# Heavy- and light-chain mutations in an antibody Fv against an XdhC-CoxI domain protein

## Target and binding site

The target was a bacterial XdhC-CoxI domain-containing protein. The site comprised a helical face and neighboring loops, one of which carried a tryptophan.

Target sequence: MYHQIKEFLDKGETLAVATIVSTKGSTPREVGAKMIVTAWGEILGTIGGGCGEADVKREAIEVIQTRRPRTVRVDLLDDISSDSPAVCGGIMNVFIEAWWKQRETEDRG

Starting Fv: VH: QVQLVQSGAEVKKPGSSVKVSCKASGYTFTNYVMSWVRQAPGQGLEWIGGIVVIDSPTNYNAKFQGRVTITVDKSTTTAYMELSSLRSEDTAVYFCARLELLGSNLYMGVWGQGTTVTVSS VL: DIQMTQSPSSLSASVGDRVTITCKASQSVGNDLAWYQQKPGKAPKFLIYAASSRASGVPDRFSGSGSGTDFTLTISSLQPEDFATYFCQQGVGGRYTFGQGTKLEIK

Backbone model:
């Protein structure tokens, strides 16, 4: 993962880094788990093993486009009563921020 | 109202280059990805590549890598696609398309009117 | 590359008919599947995203279904303005490929 992150950043790409910062109940991953999303929708790593990752991916792409970080609440119980193929439990709070390689003379104001 | 307005038709000789423009209006240009698609006469659609407008990284279809350059000018809200070493097979209508984030994926929601490029000797 | 194969290549139908167009992916695309309508001399028009969701302003006679590799576009009661070419498109990993198109002609 880190080698791939460096490769993307060295090409001048902006990445979204999604990190689980809290959980409640039985979540597929623990606090500190990371998922990396590119502007093109590529995913590295996981925060949910499929559960809730579509929501996080959507927010991550928007973070890349705006460069404004956010925390999103992912309620994995929302899928229990739907026709979703996955049954997952718990709640994750996921912090999403953009990472980019800073150009020599420019900085985000 | 969101609009993408492209430059006019071009007639080119083999071996030359063409640069097609796509002027965007009605939205915040830097918040979106711009992509390019072509359609040869009587054929389907073929993705060429795209550019993340805010910081200008590009992603190209391997078929065009080395011959295509996609750029933006943020001050004029205009995207450009330049295709070099033209061949007769490059005769097509070239479209710009703005990618929209819907659900968790990006889709070509808004299209320019197309630019016809004819490559002939 | 993920190849998208549409069936049929062309289709003749009458106003009021129910028509179905299929699209098969060479490997799973999940629900990252869109449908577009294109009339001669015009840009494609965005119809369906996420396999089954209608884009803004698209009439409810258009519906999409499927996931993974097999997808269907259905027009429940064909209208005169629906005669066009239809394309499916996948976008996995930001690498877009289109089906070859299905031309829908008036009978």
């Amino acid at each position: 993962m880190y080698h791939q992150i460096k490769e993307f950043l060295d090409k001048g790409e902006t990445l979204a880094v999604a990190t689980i910062v809290s959980t409640k109940g039985s979540t597929p991953r623990e606090v500190g788990a990371k998922m990396i999303v590119t502007a093109w929708g590529e995913i590295l790593g996981t925060i949910g093993g499929g559960c809730g990752e579509a929501d996080v991916k959507r927010e991550a792409i928007e973070v890349i486009q705006t460069r404004r970080p956010r925390t999103v609440r992912v309620d994995l119980l929302d899928d229990i009563s739907s026709d979703s193929p996955a049954v997952c439990g718990g709640i994750m709070n996921v912090f999403i921020e953009a990472w980019w390689k800073q150009r020599e003379t420019e900085d985000r104001g | 109202q969101v609009q993408l307005v492209q430059s006019g038709a071009e007639v080119k000789k083999p071996g030359s280059s063409v640069k097609v423009s796509c002027k965007a209006s009605g939205y915040t240009f830097t918040n979106y990805v711009m992509s390019w698609v072509r359609q040869a006469p009587g054929q389907g659609l073929e993705w060429i590549g795209g550019i993340v407008v805010i910081d200008s990284p590009t992603n190209y279809n391997a078929k065009f890598q080395g011959r295509v350059t996609i750029t933006v000018d943020k001050s004029t809200t205009t995207a450009y696609m330049e295709l070099s070493s033209l061949r007769s097979e490059d005769t097509a209508v070239y479209f710009c398309a703005r990618l929209e984030l819907l659900g968790s994926n990006l889709y070509m929601g808004v299209w320019g009117q197309g630019t016809t490029v004819t490559v002939s000797s | 590359d993920i190849q998208m194969t549409q069936s049929p290549s062309s289709l003749s139908a009458s106003v009021g008919d129910r028509v179905t167009i299929t699209c098969k992916a060479s490997q799973s695309v999940g629900n990252d599947l869109a449908w577009y309508q294109q009339k001669p001399g015009k840009a494609p028009k965005f119809l369906i995203y996420a396999a089954s969701s209608r884009a803004s302003g698209v009439p409810d006679r258009f519906s999409g279904s499927g996931s993974g590799t097999d997808f269907t576009l259905t027009i429940s009661s064909l209208q005169p303005e629906d005669f066009a070419t239809y394309f499916c498109q996948q976008g996995v990993g930001g690498r877009y490929t289109f089906g070859q198109g299905t031309k829908l002609e008036i009978k």

All structures were computed, and each outcome reflects a prediction about the interface rather than a binding measurement. Binder residues are labeled HC (heavy chain) or LC (light chain) and numbered sequentially along each chain. Each trial was built on and compared with the parent, the best design up to that point.

## Binder loops facing the helix and the tryptophan

In trial 1, following HC Leu101 to Met and LC Gly93 to Tyr, the Fv was predicted to bind far more weakly. HC Leu101 had rested against target Arg58, Ile61 and Glu62, while LC Gly93 only grazed target Trp40 and Glu42. The variant could not be placed reliably, so poorer helix packing could not be distinguished from crowding by the tyrosine.

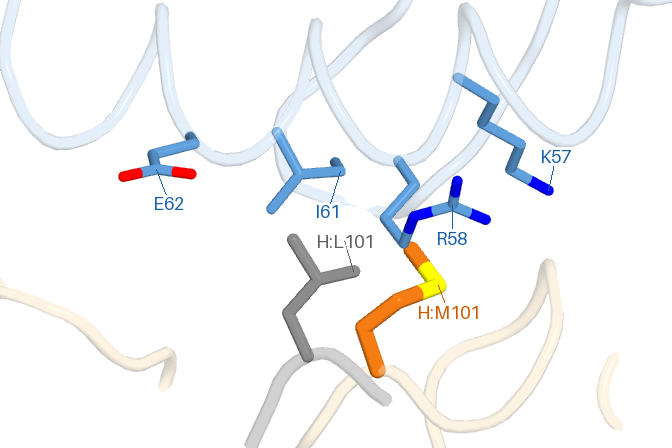
HC Leu101 (gray) to Met (orange), with target Lys57, Arg58, Ile61 and Glu62 (blue). Only one of the repeated predictions is pictured each time, with dashes for its possible hydrogen bonds; the discussion ignores those that don't recur across predictions.

In trial 2, HC Tyr32 to His with HC Gly50 to Ala was predicted to favor complex formation strongly. The direct contacts did little to explain this: HC His32 came just within reach of target Gln65, and HC Ala50, like the glycine, only brushed target Trp40. Elsewhere, HC Val33 moved from target Trp40 to Gln65, and HC Asn31 and Ile54 gained packing against target Thr66, suggesting a shift in how the Fv sat. Both mutations were carried forward.

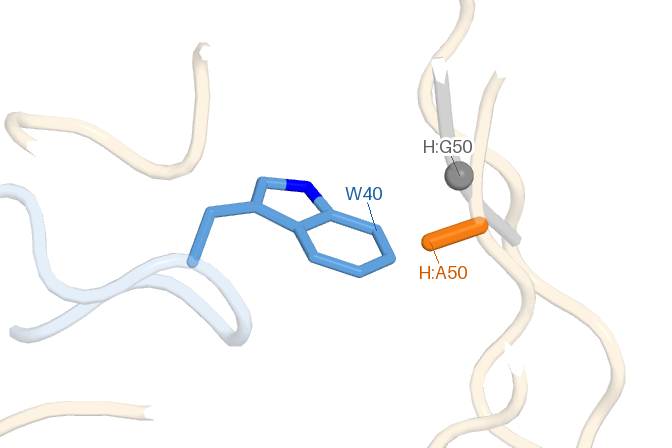
HC Gly50 to Ala, with target Trp40.

In trial 3, modeling suggested that, upon mutation of HC Ala50 to Asn and HC Ser104 to Met, the Fv lost much of its affinity. HC Ala50 had lain near target Trp40, while HC Ser104 had packed against target Ala54 and Lys57 and made a backbone hydrogen bond to the lysine. No dependable binding mode emerged to show which change was responsible.

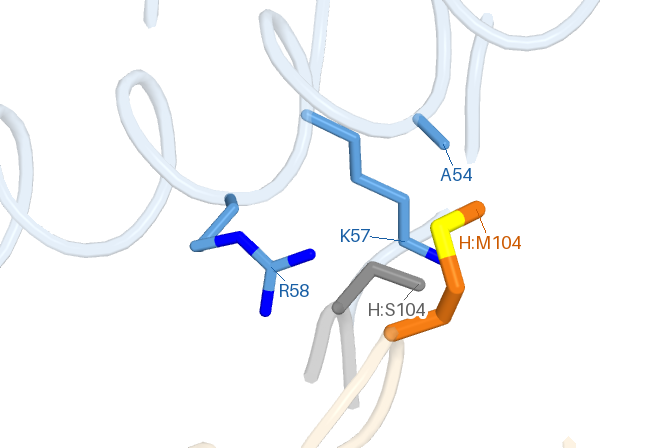
HC Ser104 to Met, with target Ala54, Lys57 and Arg58.

In trial 4, following HC Val33 to His and HC Pro57 to Ser, the Fv was predicted to bind more strongly. The valine had packed only against target Gln65. The histidine kept that contact, reached target Trp40 and hydrogen-bonded to the backbone of target Ala39, while HC position 57 stayed peripheral. HC Ala50 and Val52 gained packing on the tryptophan loop and the HC Asn31 backbone bonded to target Gln65, although some packing on target Thr66 and Arg67 was lost. A ring able both to pack and to hydrogen-bond plausibly suited this site, but its effect was not isolated. This variant became the parent.

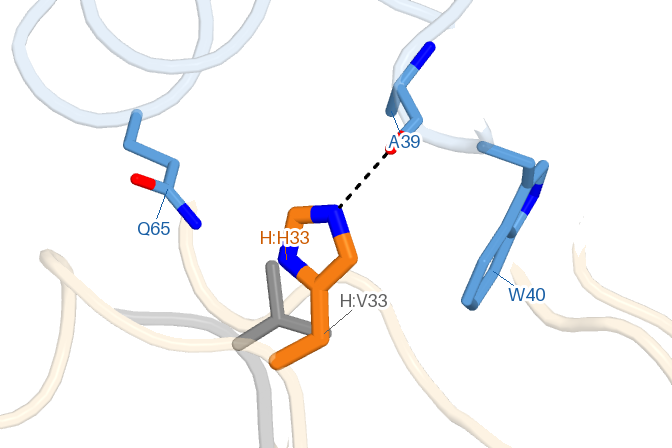
HC Val33 to His, with target Ala39, Trp40 and Gln65.

In trial 5, HC Ile51 to Val with HC Ser104 to Met was expected to disfavor complex formation. HC position 51 remained marginal to target Trp40. The methionine kept the contact with target Ala54 and the backbone bond to target Lys57 but no longer packed against that lysine, suggesting that a longer side chain fitted the helix less well.

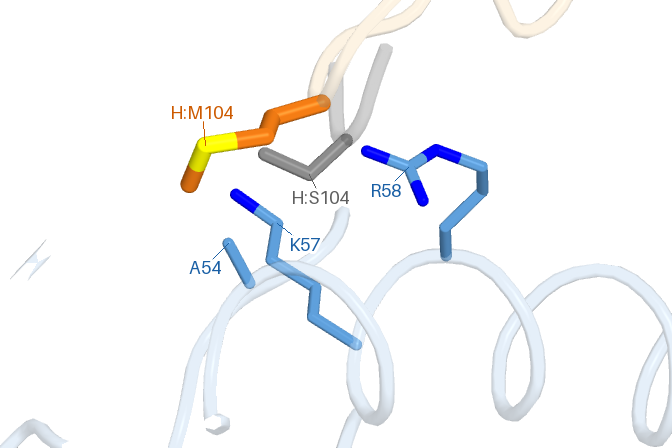
HC Ser104 to Met, beside target Ala54, Lys57 and Arg58.

## CDR-H1, CDR-H2 and CDR-L3 along the target loops

In trial 6, modeling suggested that, upon mutation of HC Asn31 to Tyr and HC Asp55 to Arg, the Fv lost affinity. HC position 31 exchanged its backbone bond to target Gln65 for packing on target Thr66. The aspartate's hydrogen bonds to target Thr14 disappeared. The arginine reached target Trp100 and formed a salt bridge with target Glu106, but it also lay near target Arg67 and Arg103, where repulsion may have offset those gains.

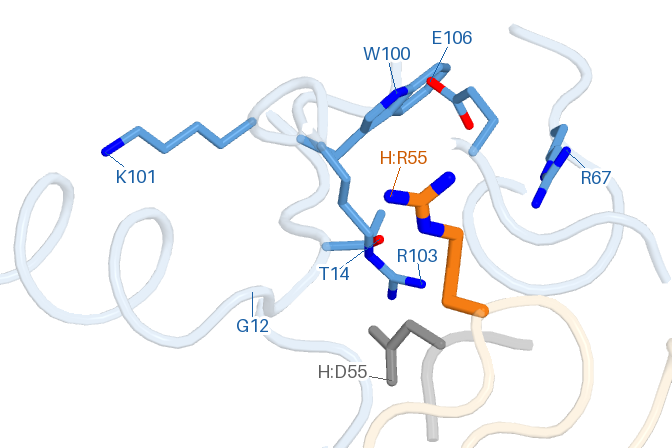
HC Asp55 to Arg, with target Thr14, Arg67, Trp100, Arg103 and Glu106.

In trial 7, following LC Gly93 to Arg and LC Gly94 to Tyr, predicted binding was far weaker. Both glycines had only skimmed the target, as did the arginine. The tyrosine packed against target Ala39, Trp40, Gly41 and Ile61, but HC Asn31 and His33 lost their hydrogen bonds and HC Val52 lost its packing on target Ala39. The added LC bulk appeared to displace the HC contacts.

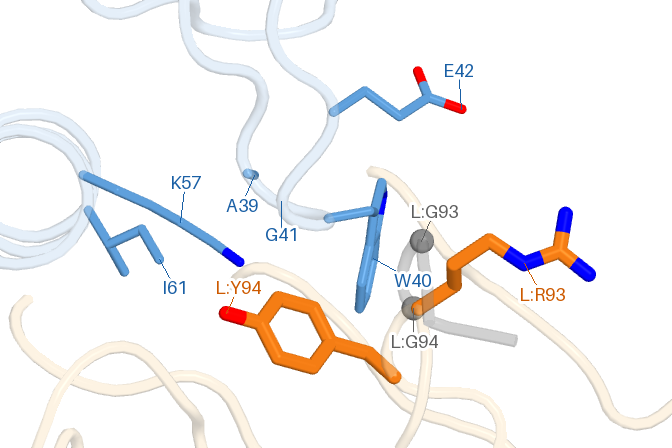
LC Gly93 to Arg and Gly94 to Tyr, with target Ala39, Trp40, Gly41 and Ile61.

In trial 8, HC Ala50 to Trp with HC Ser57 to Tyr was predicted to disfavor complex formation strongly. The alanine had packed against target Trp40, and the serine had lightly touched target Glu13 and Trp40. Two large rings may have overfilled this space, though the variant's placement was too uncertain to confirm it.

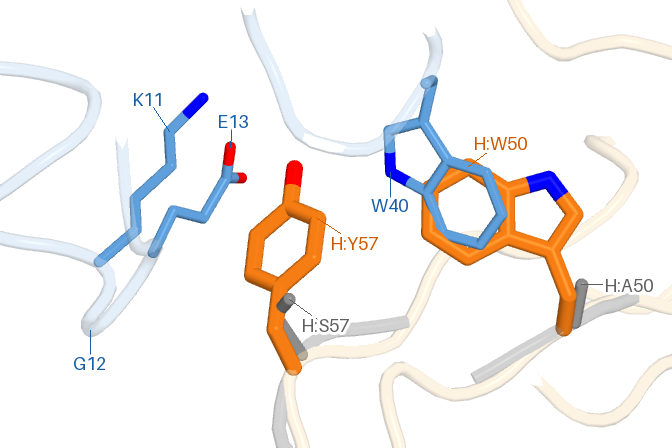
HC Ala50 to Trp and Ser57 to Tyr, overlaid on the parent's pose, with target Lys11, Gly12, Glu13 and Trp40.

In trial 9, modeling suggested that, upon mutation of HC Thr30 to Ser and HC Val52 to Ile, affinity fell. HC position 30 still grazed target Gln65, and HC position 52 still packed against target Ala39 and Trp40. The contacts did not explain the loss.

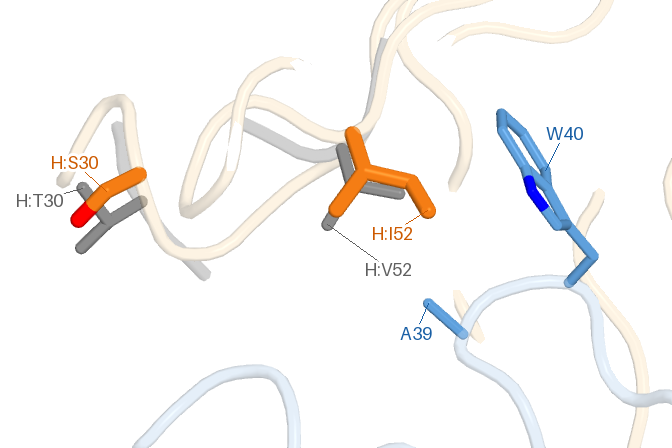
HC Thr30 to Ser and Val52 to Ile, with target Ala39 and Trp40.

In trial 10, following HC Ala50 to Gln and HC Asp55 to Thr, the Fv was predicted to bind more weakly. The glutamine still met target Trp40, but HC Val52 lost its packing on target Ala39. The threonine kept the hydrogen bond to the side chain of target Thr14 but not to its backbone. New contacts, from HC Thr55 to target Trp100 and from HC Ser57 to the target Gly12 backbone, apparently did not compensate.

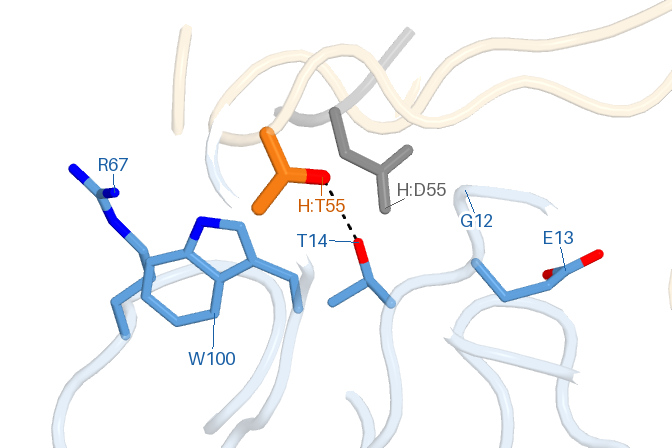
HC Asp55 to Thr, with target Gly12, Thr14, Arg67 and Trp100.

In trial 11, HC Ile54 to Val with HC Asp55 to Gly was expected to leave complex formation largely unaffected. The valine kept the packing on target Arg67 and added target Gln65, while the glycine gave up the hydrogen bonds to target Thr14. Either those bonds contributed little or the new packing balanced their loss. The parent was retained.

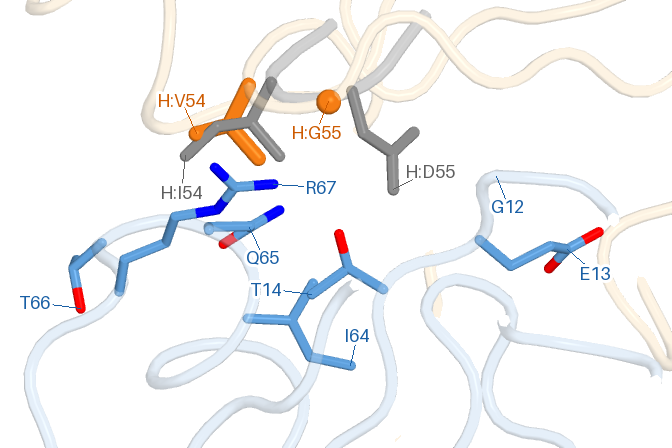
HC Ile54 to Val and Asp55 to Gly, with target Gly12, Thr14, Gln65 and Arg67.

In trial 12, modeling suggested that, upon mutation of HC Asn31 to Arg and HC Ser57 to Thr, the Fv retained about the same affinity. The arginine preserved the backbone bond to target Gln65 and added packing on target Thr66, and the threonine settled against target Gly12 and Glu13. These extra contacts brought no evident benefit, and neither mutation was kept.

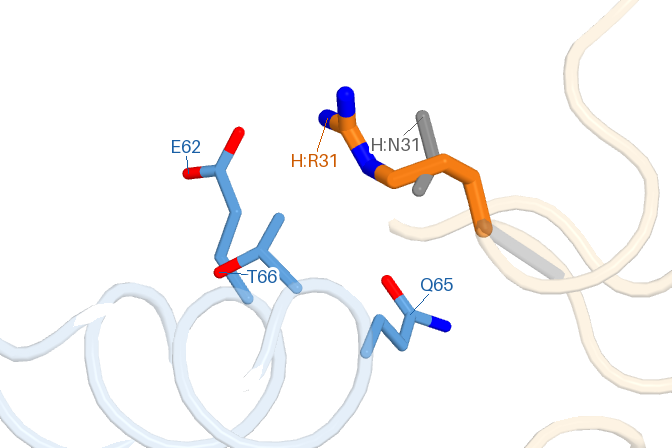
HC Asn31 to Arg, with target Glu62, Gln65 and Thr66.

## HC positions around target Trp40 and Arg58

In trial 13, HC Gly103 to Tyr with HC Leu106 to Asp was predicted to disfavor complex formation strongly. The glycine had brushed target Arg58, and the leucine had packed against target Trp40. Without a trustworthy model of the complex, a charge beside the indole ring and excess bulk at the helix both remained possible causes.

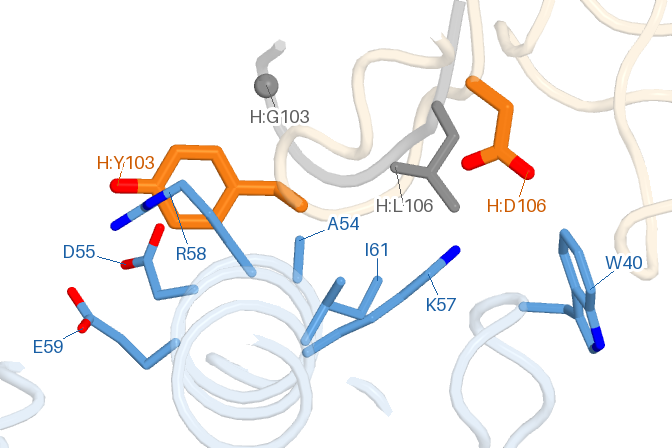
HC Gly103 to Tyr and Leu106 to Asp, overlaid on the parent's pose, with target Trp40, Lys57, Arg58 and Ile61.

In trial 14, following HC His33 to Ser and HC Asn59 to Phe, predicted binding was far weaker. Both original residues had packed against target Trp40, and the histidine had also engaged target Ala39 and Gln65. Serine was probably too short to span these residues, but the variant had no well-defined pose and the phenylalanine may also have contributed.

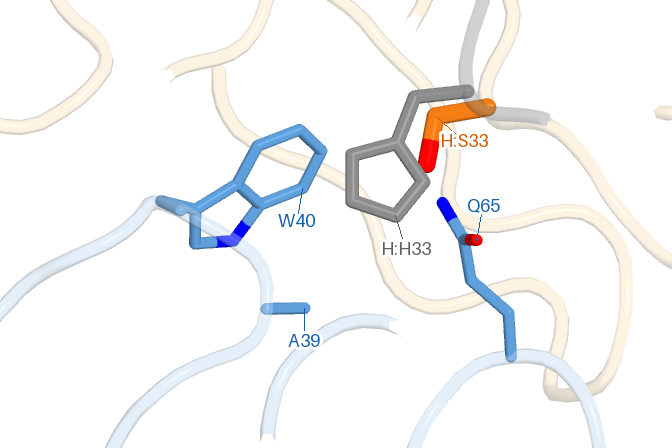
HC His33 to Ser, with target Ala39, Trp40 and Gln65.

In trial 15, modeling suggested that, upon mutation of HC Asn59 to Asp and HC Gly103 to Arg, the Fv lost affinity. Their respective contacts with target Trp40 and Arg58 persisted, and LC Gly94 gained a backbone hydrogen bond to target Trp40. The contacts therefore did not account for the loss, although the new charges may have been poorly accommodated.

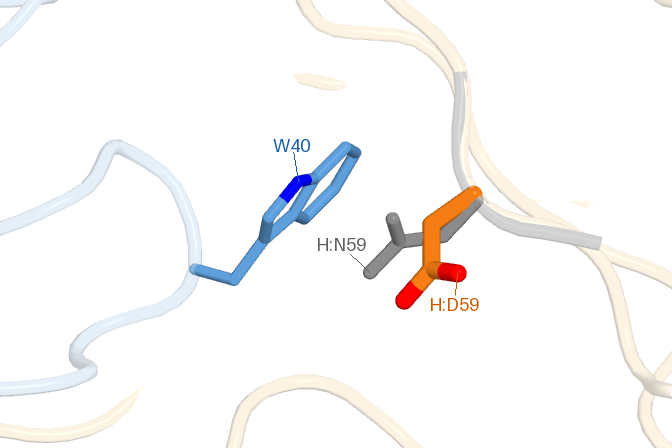
HC Asn59 to Asp, with target Trp40.

## The whole interface

The best design was the trial 4 variant, carrying HC Tyr32 to His, Val33 to His, Gly50 to Ala and Pro57 to Ser. Its interface was modeled with confidence, and it was predicted to bind far better than the starting Fv.

Final Fv: VH: QVQLVQSGAEVKKPGSSVKVSCKASGYTFTNHHMSWVRQAPGQGLEWIGAIVVIDSSTNYNAKFQGRVTITVDKSTTTAYMELSSLRSEDTAVYFCARLELLGSNLYMGVWGQGTTVTVSS VL: DIQMTQSPSSLSASVGDRVTITCKASQSVGNDLAWYQQKPGKAPKFLIYAASSRASGVPDRFSGSGSGTDFTLTISSLQPEDFATYFCQQGVGGRYTFGQGTKLEIK

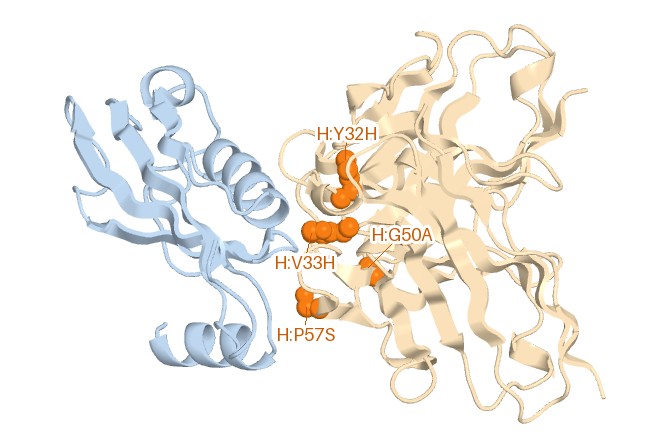
The final complex, with the target in pale blue, the binder in pale orange and the side chains that differ from the start as orange spheres.

The predictions favored a binder that surrounded target Trp40 with HC side chains: a histidine at 33 that also bonded to the target Ala39 backbone, a small alanine at 50, aliphatic Val52 and Leu106, and neutral Asn59. Along the helix, they favored hydrophobic HC Leu101 against target Arg58, Ile61 and Glu62, with compact, polar HC Ser104 and Asn105 at target Lys57. HC positions 31, 54, 55 and 57 tolerated some variation.

Because mutations came in pairs, individual preferences remained inferences. The predictions nevertheless argued against residues larger than alanine at HC 50, methionine at HC 104, bulk in place of HC Gly103 or LC Gly93 and Gly94, acidic groups against target Trp40, and positive charge near target Arg67.